# Minibinder variants against a MarR family regulator

The binder covered a patch of the target where a short loop, rich in proline and aliphatic side chains, runs between helices that expose aromatic and charged residues. The target was a MarR family winged helix-turn-helix transcriptional regulator from an uncultured Faecalibaculum species, and the binder was a helical minibinder of 74 residues. All structures and outcomes here came from a structure prediction model rather than experiment, and real binding may differ.

Target sequence: MDTTSLNSRLGLAINTTDLAYRELVLKTGLSESVYWTLYMLWSSPVPLTATQLAKYSGQCKQTVSSALHRIRSGGYVCQDSPRSPISLTSEGRTFCDRLFTPTLHLELSVLEEMGEEKAETFVSLFSQYVSIFESRMKQPEPAERSHT

Starting binder sequence: SAMQELLDFIAELVEAARDGEISLEEAESAYEEIRRLASEIINEYPDEIDMPAFIPQAGSLARQFEELIERMKQ

This is the structural model for those sequences.
């Protein structure tokens, strides 16, 4: 098995997808920090704190704080205090529905074109890859891995 | 895992509501429970590897359930 070749091809696919998302964000006119902060609020079943937003969106706390100030000034979120969970307002939810629904439809259409069997297999295998990767990151010897 | 258990639970509720197997009152009560459990999981397992994927999955299923509840009101 040529794991170097496989890893390079996977990296290309991941990078290509990332570039496609950057183009989608660019078309919105929003900064990436505002876009992904809104996405996390919109996609969550419950309100989230700023710390949770930073953690789960992969953005640093300062970036999320700056994005939240801009989002709040637009009337899209409400919050009882600086540390309490942040909710979308009715206006914010309407804005996010318009913003994210086209992208969601695109994402679903890609999976539908692959077909159920292939899409299920892909998601299962990619989830396994991610799980193994994160498990290996937590092992105590980052300079050398004992399993190779 | 607690995350997968909640996702399975929501999916079952979506199916039951779609099939007419639960009342509106039961559906509304279940929706509040879904939100409570999601908050508990997020707070109890904040560092879990799958949390960034769990949140939008749970949100998507919960939104589907909320939409079914709105249809039941009509």
């Amino acid at each position: 098995m040529d794991t170097t070749s496989l890893n390079s091809r996977l990296g290309l696919a991941i990078n290509t997808t990332d570039l496609a998302y950057r183009e989608l964000v660019l078309k919105t006119g929003l900064s990436e920090s505002v876009y992904w902060t809104l996405y996390m609020l919109w996609s969550s079943p419950v309100p989230l704190t700023a710390t949770q937003l930073a953690k789960y969106s992969g953005q640093c706390k300062q970036t999320v704080s700056s994005a939240l100030h801009r989002i709040r000034s637009g009337g899209y979120v409400c919050q009882d205090s600086p540390r309490s969970p942040i909710s979308l307002t009715s206006e914010g939810r309407t804005f996010c529905d318009r913003l994210f629904t086209p992208t969601l439809h695109l994402e679903l259409s890609v999976l539908e074109e692959m077909g159920e069997e292939k899409a299920e297999t892909f998601v299962s295998l990619f989830s396994q890859y991610v799980s193994i990767f994160e498990s290996r990151m937590k092992q105590p010897e980052p300079a050398e891995r004992s399993h190779t | 895992s607690a995350m997968q258990e909640l996702l399975d639970f929501i999916a079952e509720l979506v199916e039951a509501a779609r099939d007419g197997e639960i009342s509106l009152e039961e559906a509304e009560s279940a929706y509040e429970e879904i939100r409570r459990l999601a908050s508990e999981i997020i707070n109890e397992y904040p560092d879990e590897i799958d949390m960034p994927a769990f949140i939008p999955q749970a949100g998507s299923l919960a939104r589907q359930f909320e939409e079914l509840i709105e249809r039941m009101k009509q």

In the starting model, the binder's second and third helices met the target loop. Binder A38 and A58 rested against target P45, while R35 hydrogen-bonded to the P45 backbone and lay against V46. Along the adjoining target helix, binder N43 hydrogen-bonded to Q52, and D47, in the loop joining the two binder helices, formed a salt bridge with K55. Target Y56 was hydrogen-bonded to the backbone of binder P46 and covered by binder M51, P52 and I55. Farther along the third helix, binder R63 engaged target W42, and E66 paired with target R93.

Each variant was compared with the working design, meaning the best one up to that point.

## 1. A62->L/E66->P

A62->L/E66->P likely made the binder much looser than the working design, and it was dropped. In the third helix, A62 had grazed target P45 and E66 had formed the salt bridge with target R93. The variant could not be placed reliably, so its contacts were unknown. Proline removes the charge and tends to break a helix, while leucine may have crowded P45. Either could have been responsible.

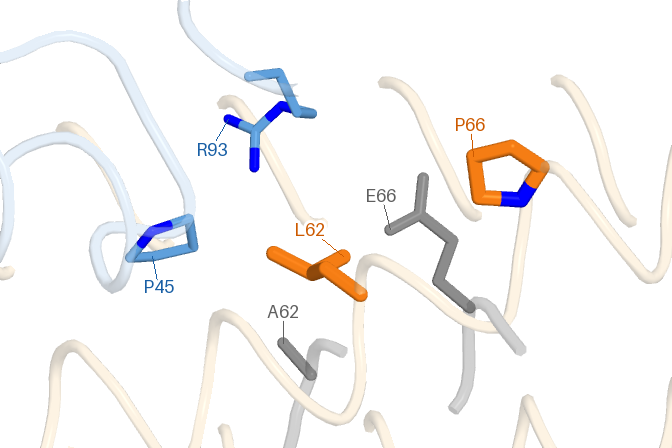
A62->L/E66->P is shown near target P45 and R93, with old side chains in gray, new ones in orange and target residues in blue. Here and below, any dashes link polar atoms that lie close in one sampled model; the text counts only contacts that most of the models share.

## 2. I42->A/E66->F

The prediction for I42->A/E66->F was a large setback, and neither edit was kept. I42, in the second helix, had lightly touched target V46, L48, Q52 and Y56. No dependable pose emerged. Alanine would probably leave a gap in that mostly nonpolar site, and phenylalanine at 66 could not replace the salt bridge to R93.

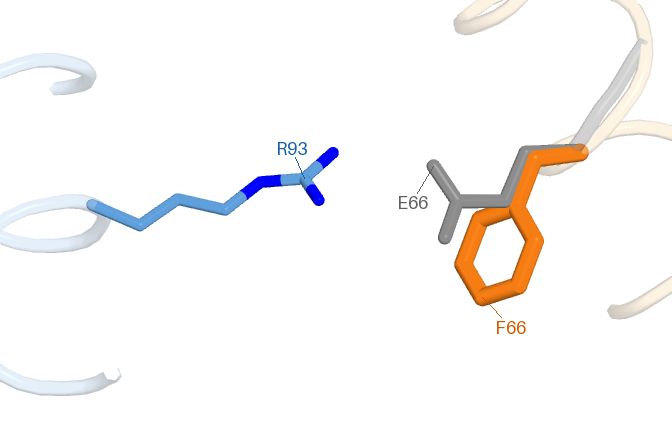
E66->F is shown with target R93, with the variant laid onto the earlier design's pose.

## 3. G59->R/E66->R

G59->R/E66->R was judged strongly destabilizing for modelled binding and was discarded. G59, in the third helix, had sat just against target S43, S44 and P45, where a long side chain may not fit. Arginine at 66 would put a positive charge opposite target R93. Both explanations remained inferences, because the model found no convincing arrangement for the complex.

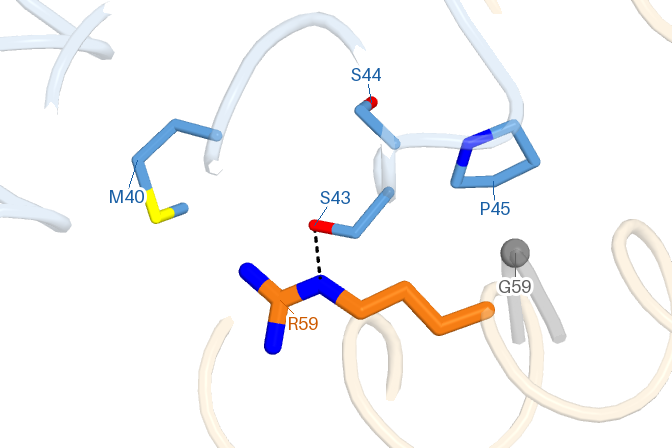
G59->R is shown with target M40, S43, S44 and P45.

## 4. R35->Y/P46->V

With R35->Y/P46->V, the predicted complex seemed far more loosely bound, and the working design stood. R35 had hydrogen-bonded to the target P45 backbone and leaned on V46, while the backbone of binder P46 had bonded to target Y56. The variant's position on the target was uncertain. A rigid tyrosine may have suited the target loop poorly, or losing proline may have relaxed the binder loop that faced Y56.

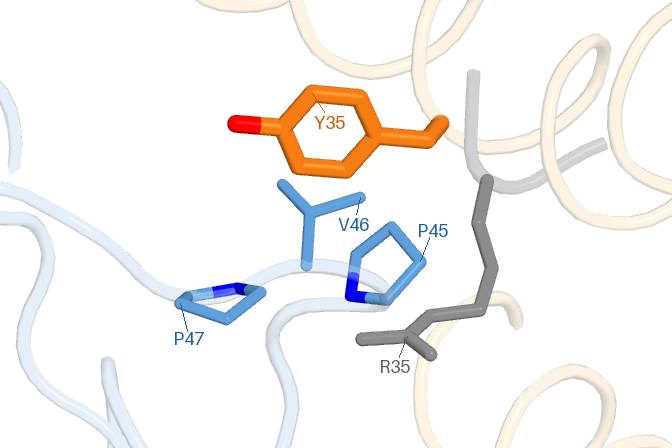
R35->Y is shown with target P45, V46 and P47.

## 5. P56->E/A62->E

P56->E/A62->E left the binder much weaker in the prediction and was not adopted. Both positions lay in the third helix, with P56 brushing target Y39 and S43, and A62 brushing P45. There was no trustworthy pose to inspect. Glutamate is costly to shield from water, and neither site had shown a positive partner to compensate.

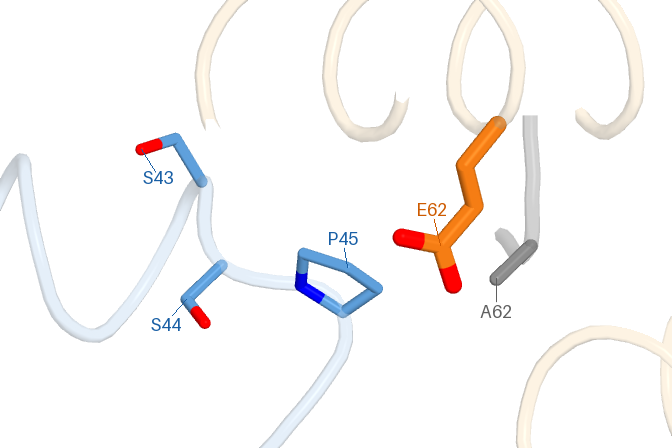
A62->E is shown with target S43, S44 and P45.

## 6. A38->D/I42->F

A38->D/I42->F was expected to loosen binding greatly, so it was set aside. These residues sat a turn apart in the second helix, with A38 against target P45 and I42 at the site lined by V46, L48, Q52 and Y56. The model could not settle on a binding mode. Aspartate would press a charge against a nonpolar ring, and phenylalanine may have been too bulky.

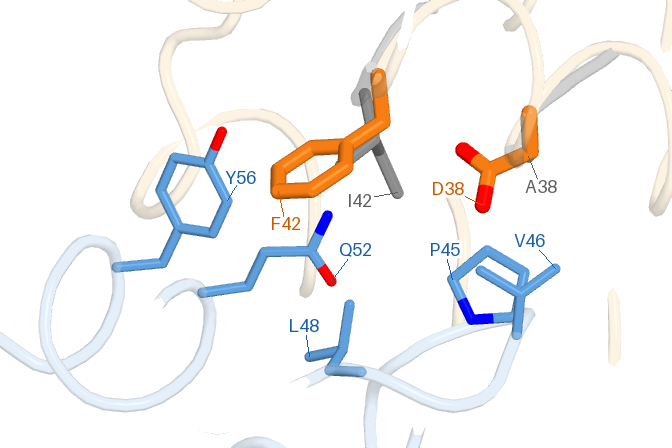
I42->F and A38->D are shown with target P45, V46, L48, Q52 and Y56, with the variant laid onto the earlier design's pose.

## 7. R35->Q/S39->T

R35->Q/S39->T amounted to a predicted improvement and became the working design. In the second helix, Q35 stayed against target V46 but lacked arginine's hydrogen bond to the P45 backbone. T39 touched V46 only lightly, as serine had. Elsewhere, binder P52 eased away from target Y56, and binder D50 no longer sat close to the like charge of target E134. Relief of that repulsion may have helped, although the gain could not be assigned to either edit.

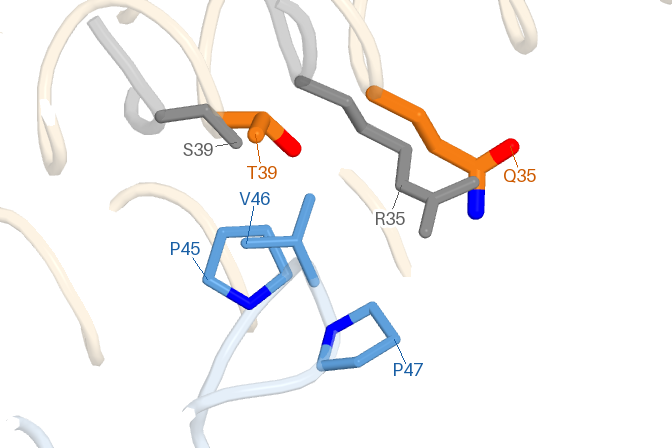
R35->Q/S39->T is shown with target P45, V46 and P47.

## 8. P52->K/E67->A

P52->K/E67->A came out as destabilizing for predicted binding and was not kept. Early in the third helix, K52 lay against target Y56 more fully than proline had, while position 67 had no steady target contact before or after. Binder I42 gained contact with target L48, and binder E48 with K55. However, the P46 backbone bond to Y56 and the D47 salt bridge to K55 both disappeared. Those polar links were plausibly worth more than the added packing.

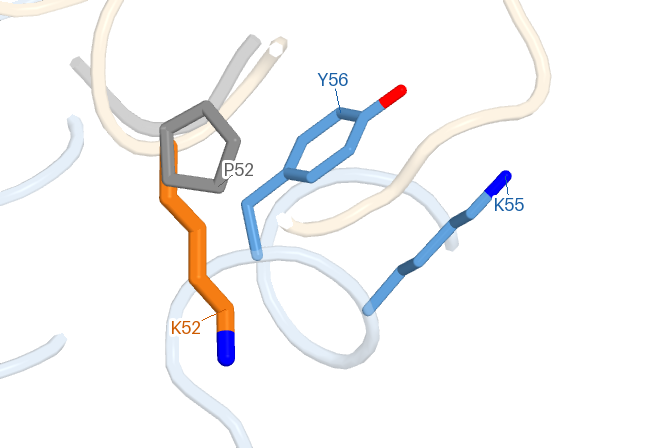
P52->K is shown with target K55 and Y56.

## 9. E33->Q/A62->V

With E33->Q/A62->V, the modelled complex seemed more tightly bound, and both edits were carried forward. V62 sat firmly against target P45, which alanine had only grazed, although binder Q35 lost its contact with V46. Position 33, in the second helix, made no lasting target contact in either form. A modest increase in nonpolar bulk against the proline ring was the likeliest explanation, but valine was not tested alone. Leucine and glutamate had fared much worse here, each alongside another edit.

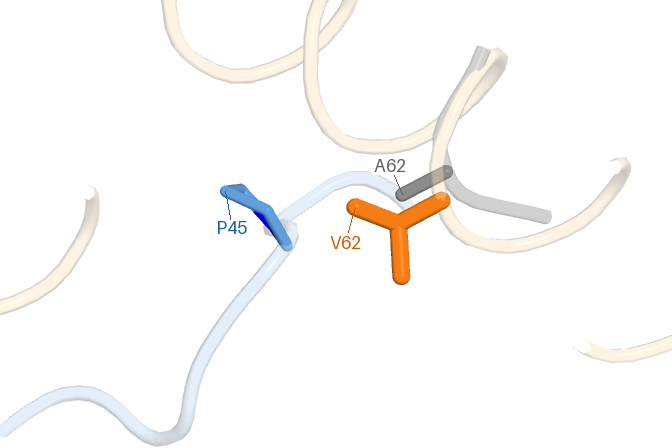
A62->V is shown with target P45.

## 10. P52->K/P56->V

P52->K/P56->V left an about equally good binder by prediction, and the working design was unchanged. K52 hydrogen-bonded to the backbone of target Y56, a residue that proline had only skimmed. V56 kept the faint contact that binder P56 had made with target Y39 and S43. Binder A38 lost its packing against P45, which may have offset the new bond.

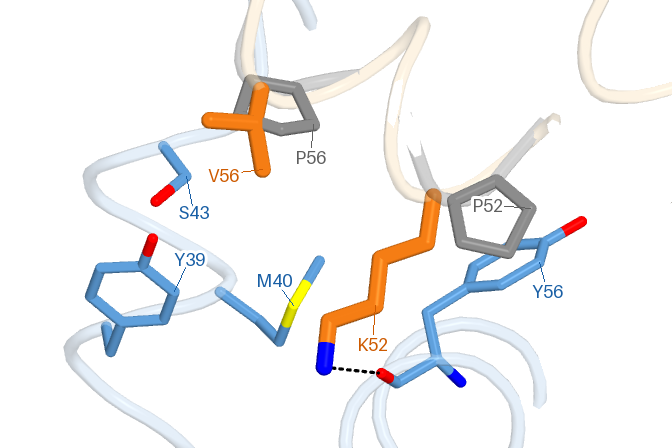
P56->V and P52->K are shown with target Y39, M40, S43 and Y56.

## 11. E48->D/Q57->E

E48->D/Q57->E likely made the binder tighter and became the new working design. Neither position 48 in the binder loop nor position 57 in the third helix touched the target consistently, before or after. The contacts did not explain the gain. Effects on loop shape or overall charge were possible but untested.

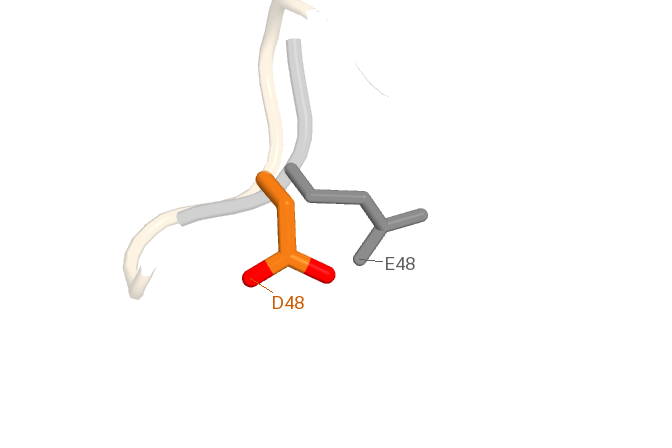
E48->D is shown with no target residue close enough to be drawn.

## 12. I42->H/N43->A

The modelled result of I42->H/N43->A was a large setback, and it was discarded. H42 pressed against target V46, L48 and Y56 more closely than isoleucine had, and hydrogen-bonded to Y56. A43 lost asparagine's hydrogen bond to target Q52. The third helix also changed its contacts: P52 met target Y56, I55 met P45 and G59 made a backbone hydrogen bond with S43, while V62 came away from P45. The new contacts did not add up to a better design. Burying a polar histidine, losing the Q52 bond or displacing V62 could each have outweighed them.

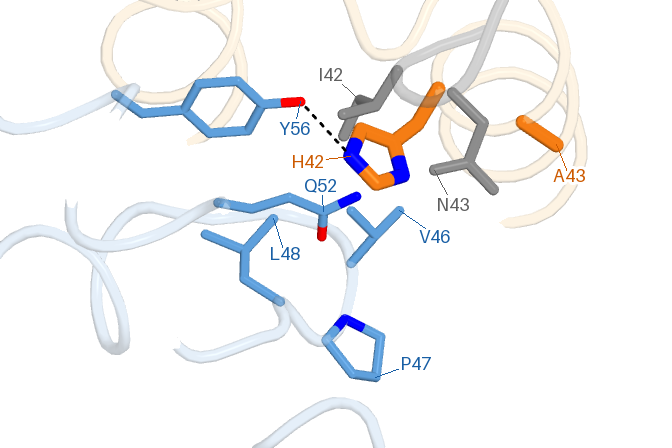
I42->H/N43->A is shown with target V46, P47, L48, Q52 and Y56.

## 13. E12->A/P52->K

E12->A/P52->K was computed to be destabilizing for binding and was dropped. P52 had no steady target contact in the current working design, and K52 reached target Y56 without hydrogen-bonding to it. Position 12, in the first helix, stayed clear of the target. No contact loss accounted for the decline, which may have arisen within the binder.

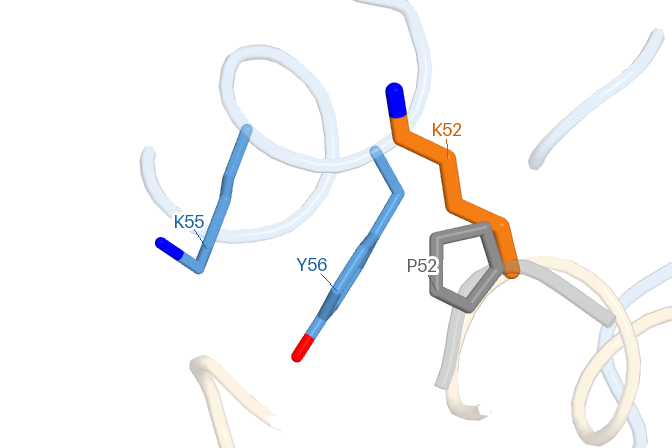
P52->K is shown with target K55 and Y56.

## 14. P52->K/P56->V

With P52->K/P56->V, now applied to the updated working design, the predicted complex seemed about as tightly bound, and the edits were not taken up. K52 both lay against target Y56 and hydrogen-bonded to its backbone, where proline had made no steady contact. V56 brushed target Y39 as well as S43, and binder I49 gained contact with target E134. In exchange, A38 lost its packing against P45, as in variant 10, and I55 lost its packing against target M40. Gains and losses appeared to cancel.

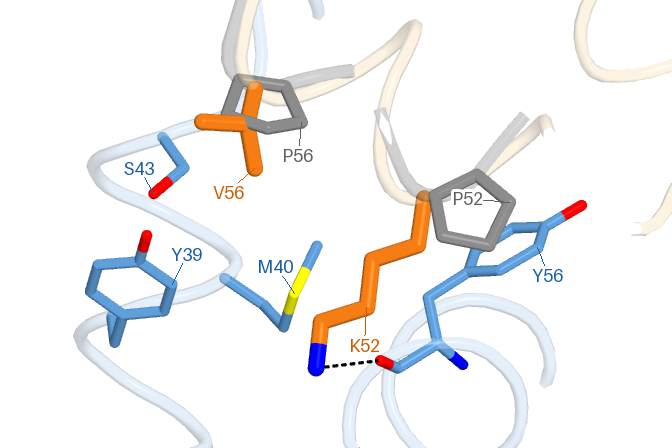
P52->K/P56->V is shown with target Y39, M40, S43 and Y56.

## 15. R36->A/P52->K

R36->A/P52->K left a weaker predicted binder and was not retained. K52 gained only a glancing contact with target Y56, and position 36 in the second helix had no regular target partner either way. The contacts offered no clear cause. Variants with K52 held level when they also carried V56 and formed the bond to the Y56 backbone, and fell behind otherwise. Each of those that fell behind also carried an alanine edit that could have contributed.

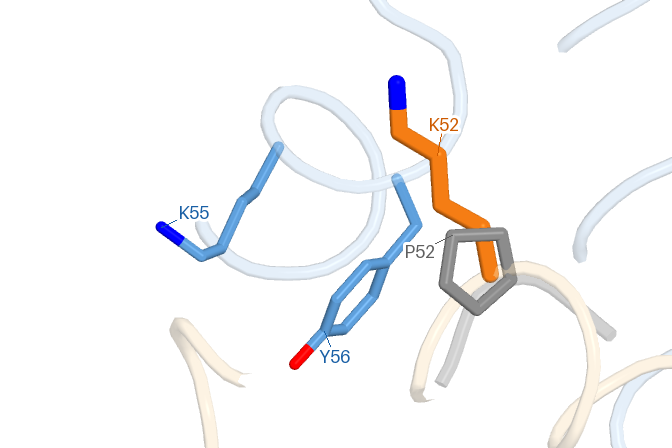
P52->K is shown with target K55 and Y56.

## 16. I42->W/I55->Q

I42->W/I55->Q was expected to make the binder far looser, and the working design stood. I42 had sat lightly among target V46, L48, Q52 and Y56, while I55 in the third helix had nestled against M40, S44 and Y56. The variant yielded no credible pose. Tryptophan may have overfilled the first site, and glutamine would have made the largely nonpolar contact at the second more polar.

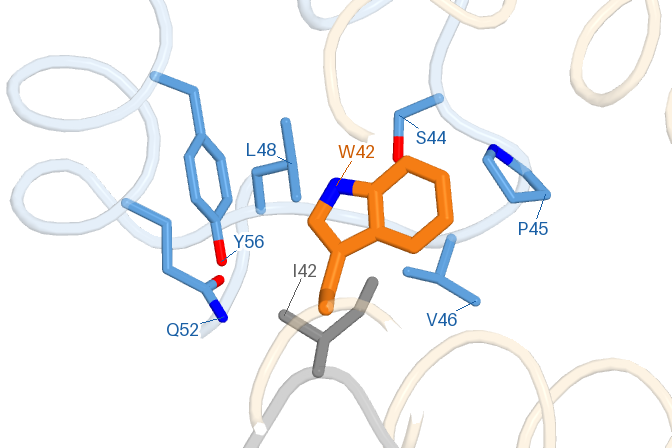
I42->W is shown with target S44, P45, V46, L48, Q52 and Y56.

## 17. D47->N/M51->A

In the model, D47->N/M51->A was a large setback, and it was not carried forward. N47 still hydrogen-bonded to target K55 but could not form aspartate's salt bridge. A51, at the start of the third helix, still met target Y56, though with much less side chain than methionine. Binder I42 drew closer to target L48 and Y56, and the P46 backbone bond to Y56 was lost. As in variant 8, the salt bridge and that bond vanished together in a poorer design, suggesting that they anchored the binder loop.

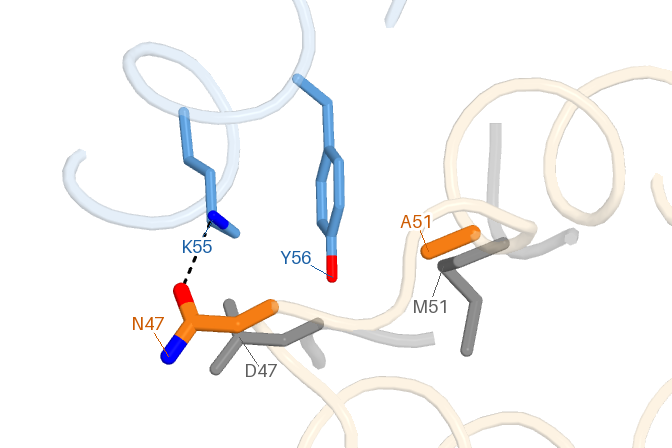
D47->N/M51->A is shown with target K55 and Y56.

## The final design

The best design overall was variant 11, which carried E33->Q/R35->Q/S39->T/E48->D/Q57->E/A62->V. It was predicted to bind far better than the starting design, and its interface was modelled with confidence. In this model Q35 did hydrogen-bond to the target P45 backbone, so the absence of that bond in variant 7 was not a fixed property of glutamine.

Final binder sequence: SAMQELLDFIAELVEAARDGEISLEEAESAYEQIQRLATEIINEYPDDIDMPAFIPEAGSLVRQFEELIERMKQ

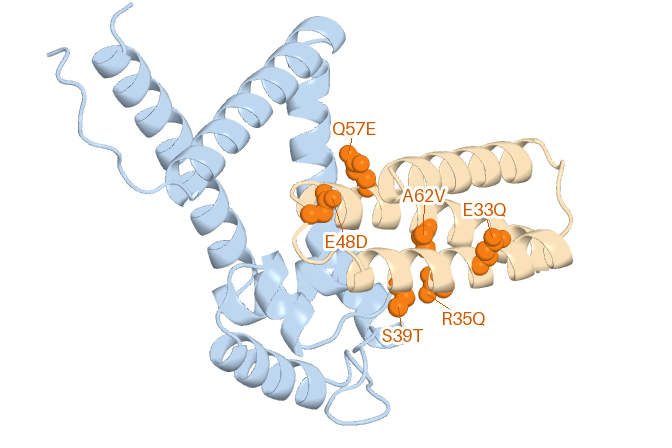
The whole final complex is shown with the target in pale blue, the binder in pale orange and the side chains that differ from the start as orange spheres.

## What the target wanted from a binder

Because edits came in pairs, the preferences at single positions remained inferences. The predictions favored compact nonpolar side chains around target P45, supplied by binder A38, A58 and V62, with glutamine at 35 able to reach its backbone. They favored keeping glycine at 59 and isoleucine at 42, where smaller, aromatic and polar replacements all appeared in much poorer variants. Around target Y56 they favored hydrophobic M51 and I55, together with the backbone hydrogen bond from P46.

The favored polar contacts were binder N43 with target Q52, and acidic residues at 47 and 66 opposite target K55 and R93. Binder R63 against target W42 persisted despite lying near R93, but was never varied.

The predictions argued against adding charge beside P45, putting bulky residues at 42 or 59, and giving up either salt bridge. Lysine at 52 brought no net gain in any pairing, and extra packing did not appear to repay the loss of the polar contacts with Q52, K55 and Y56.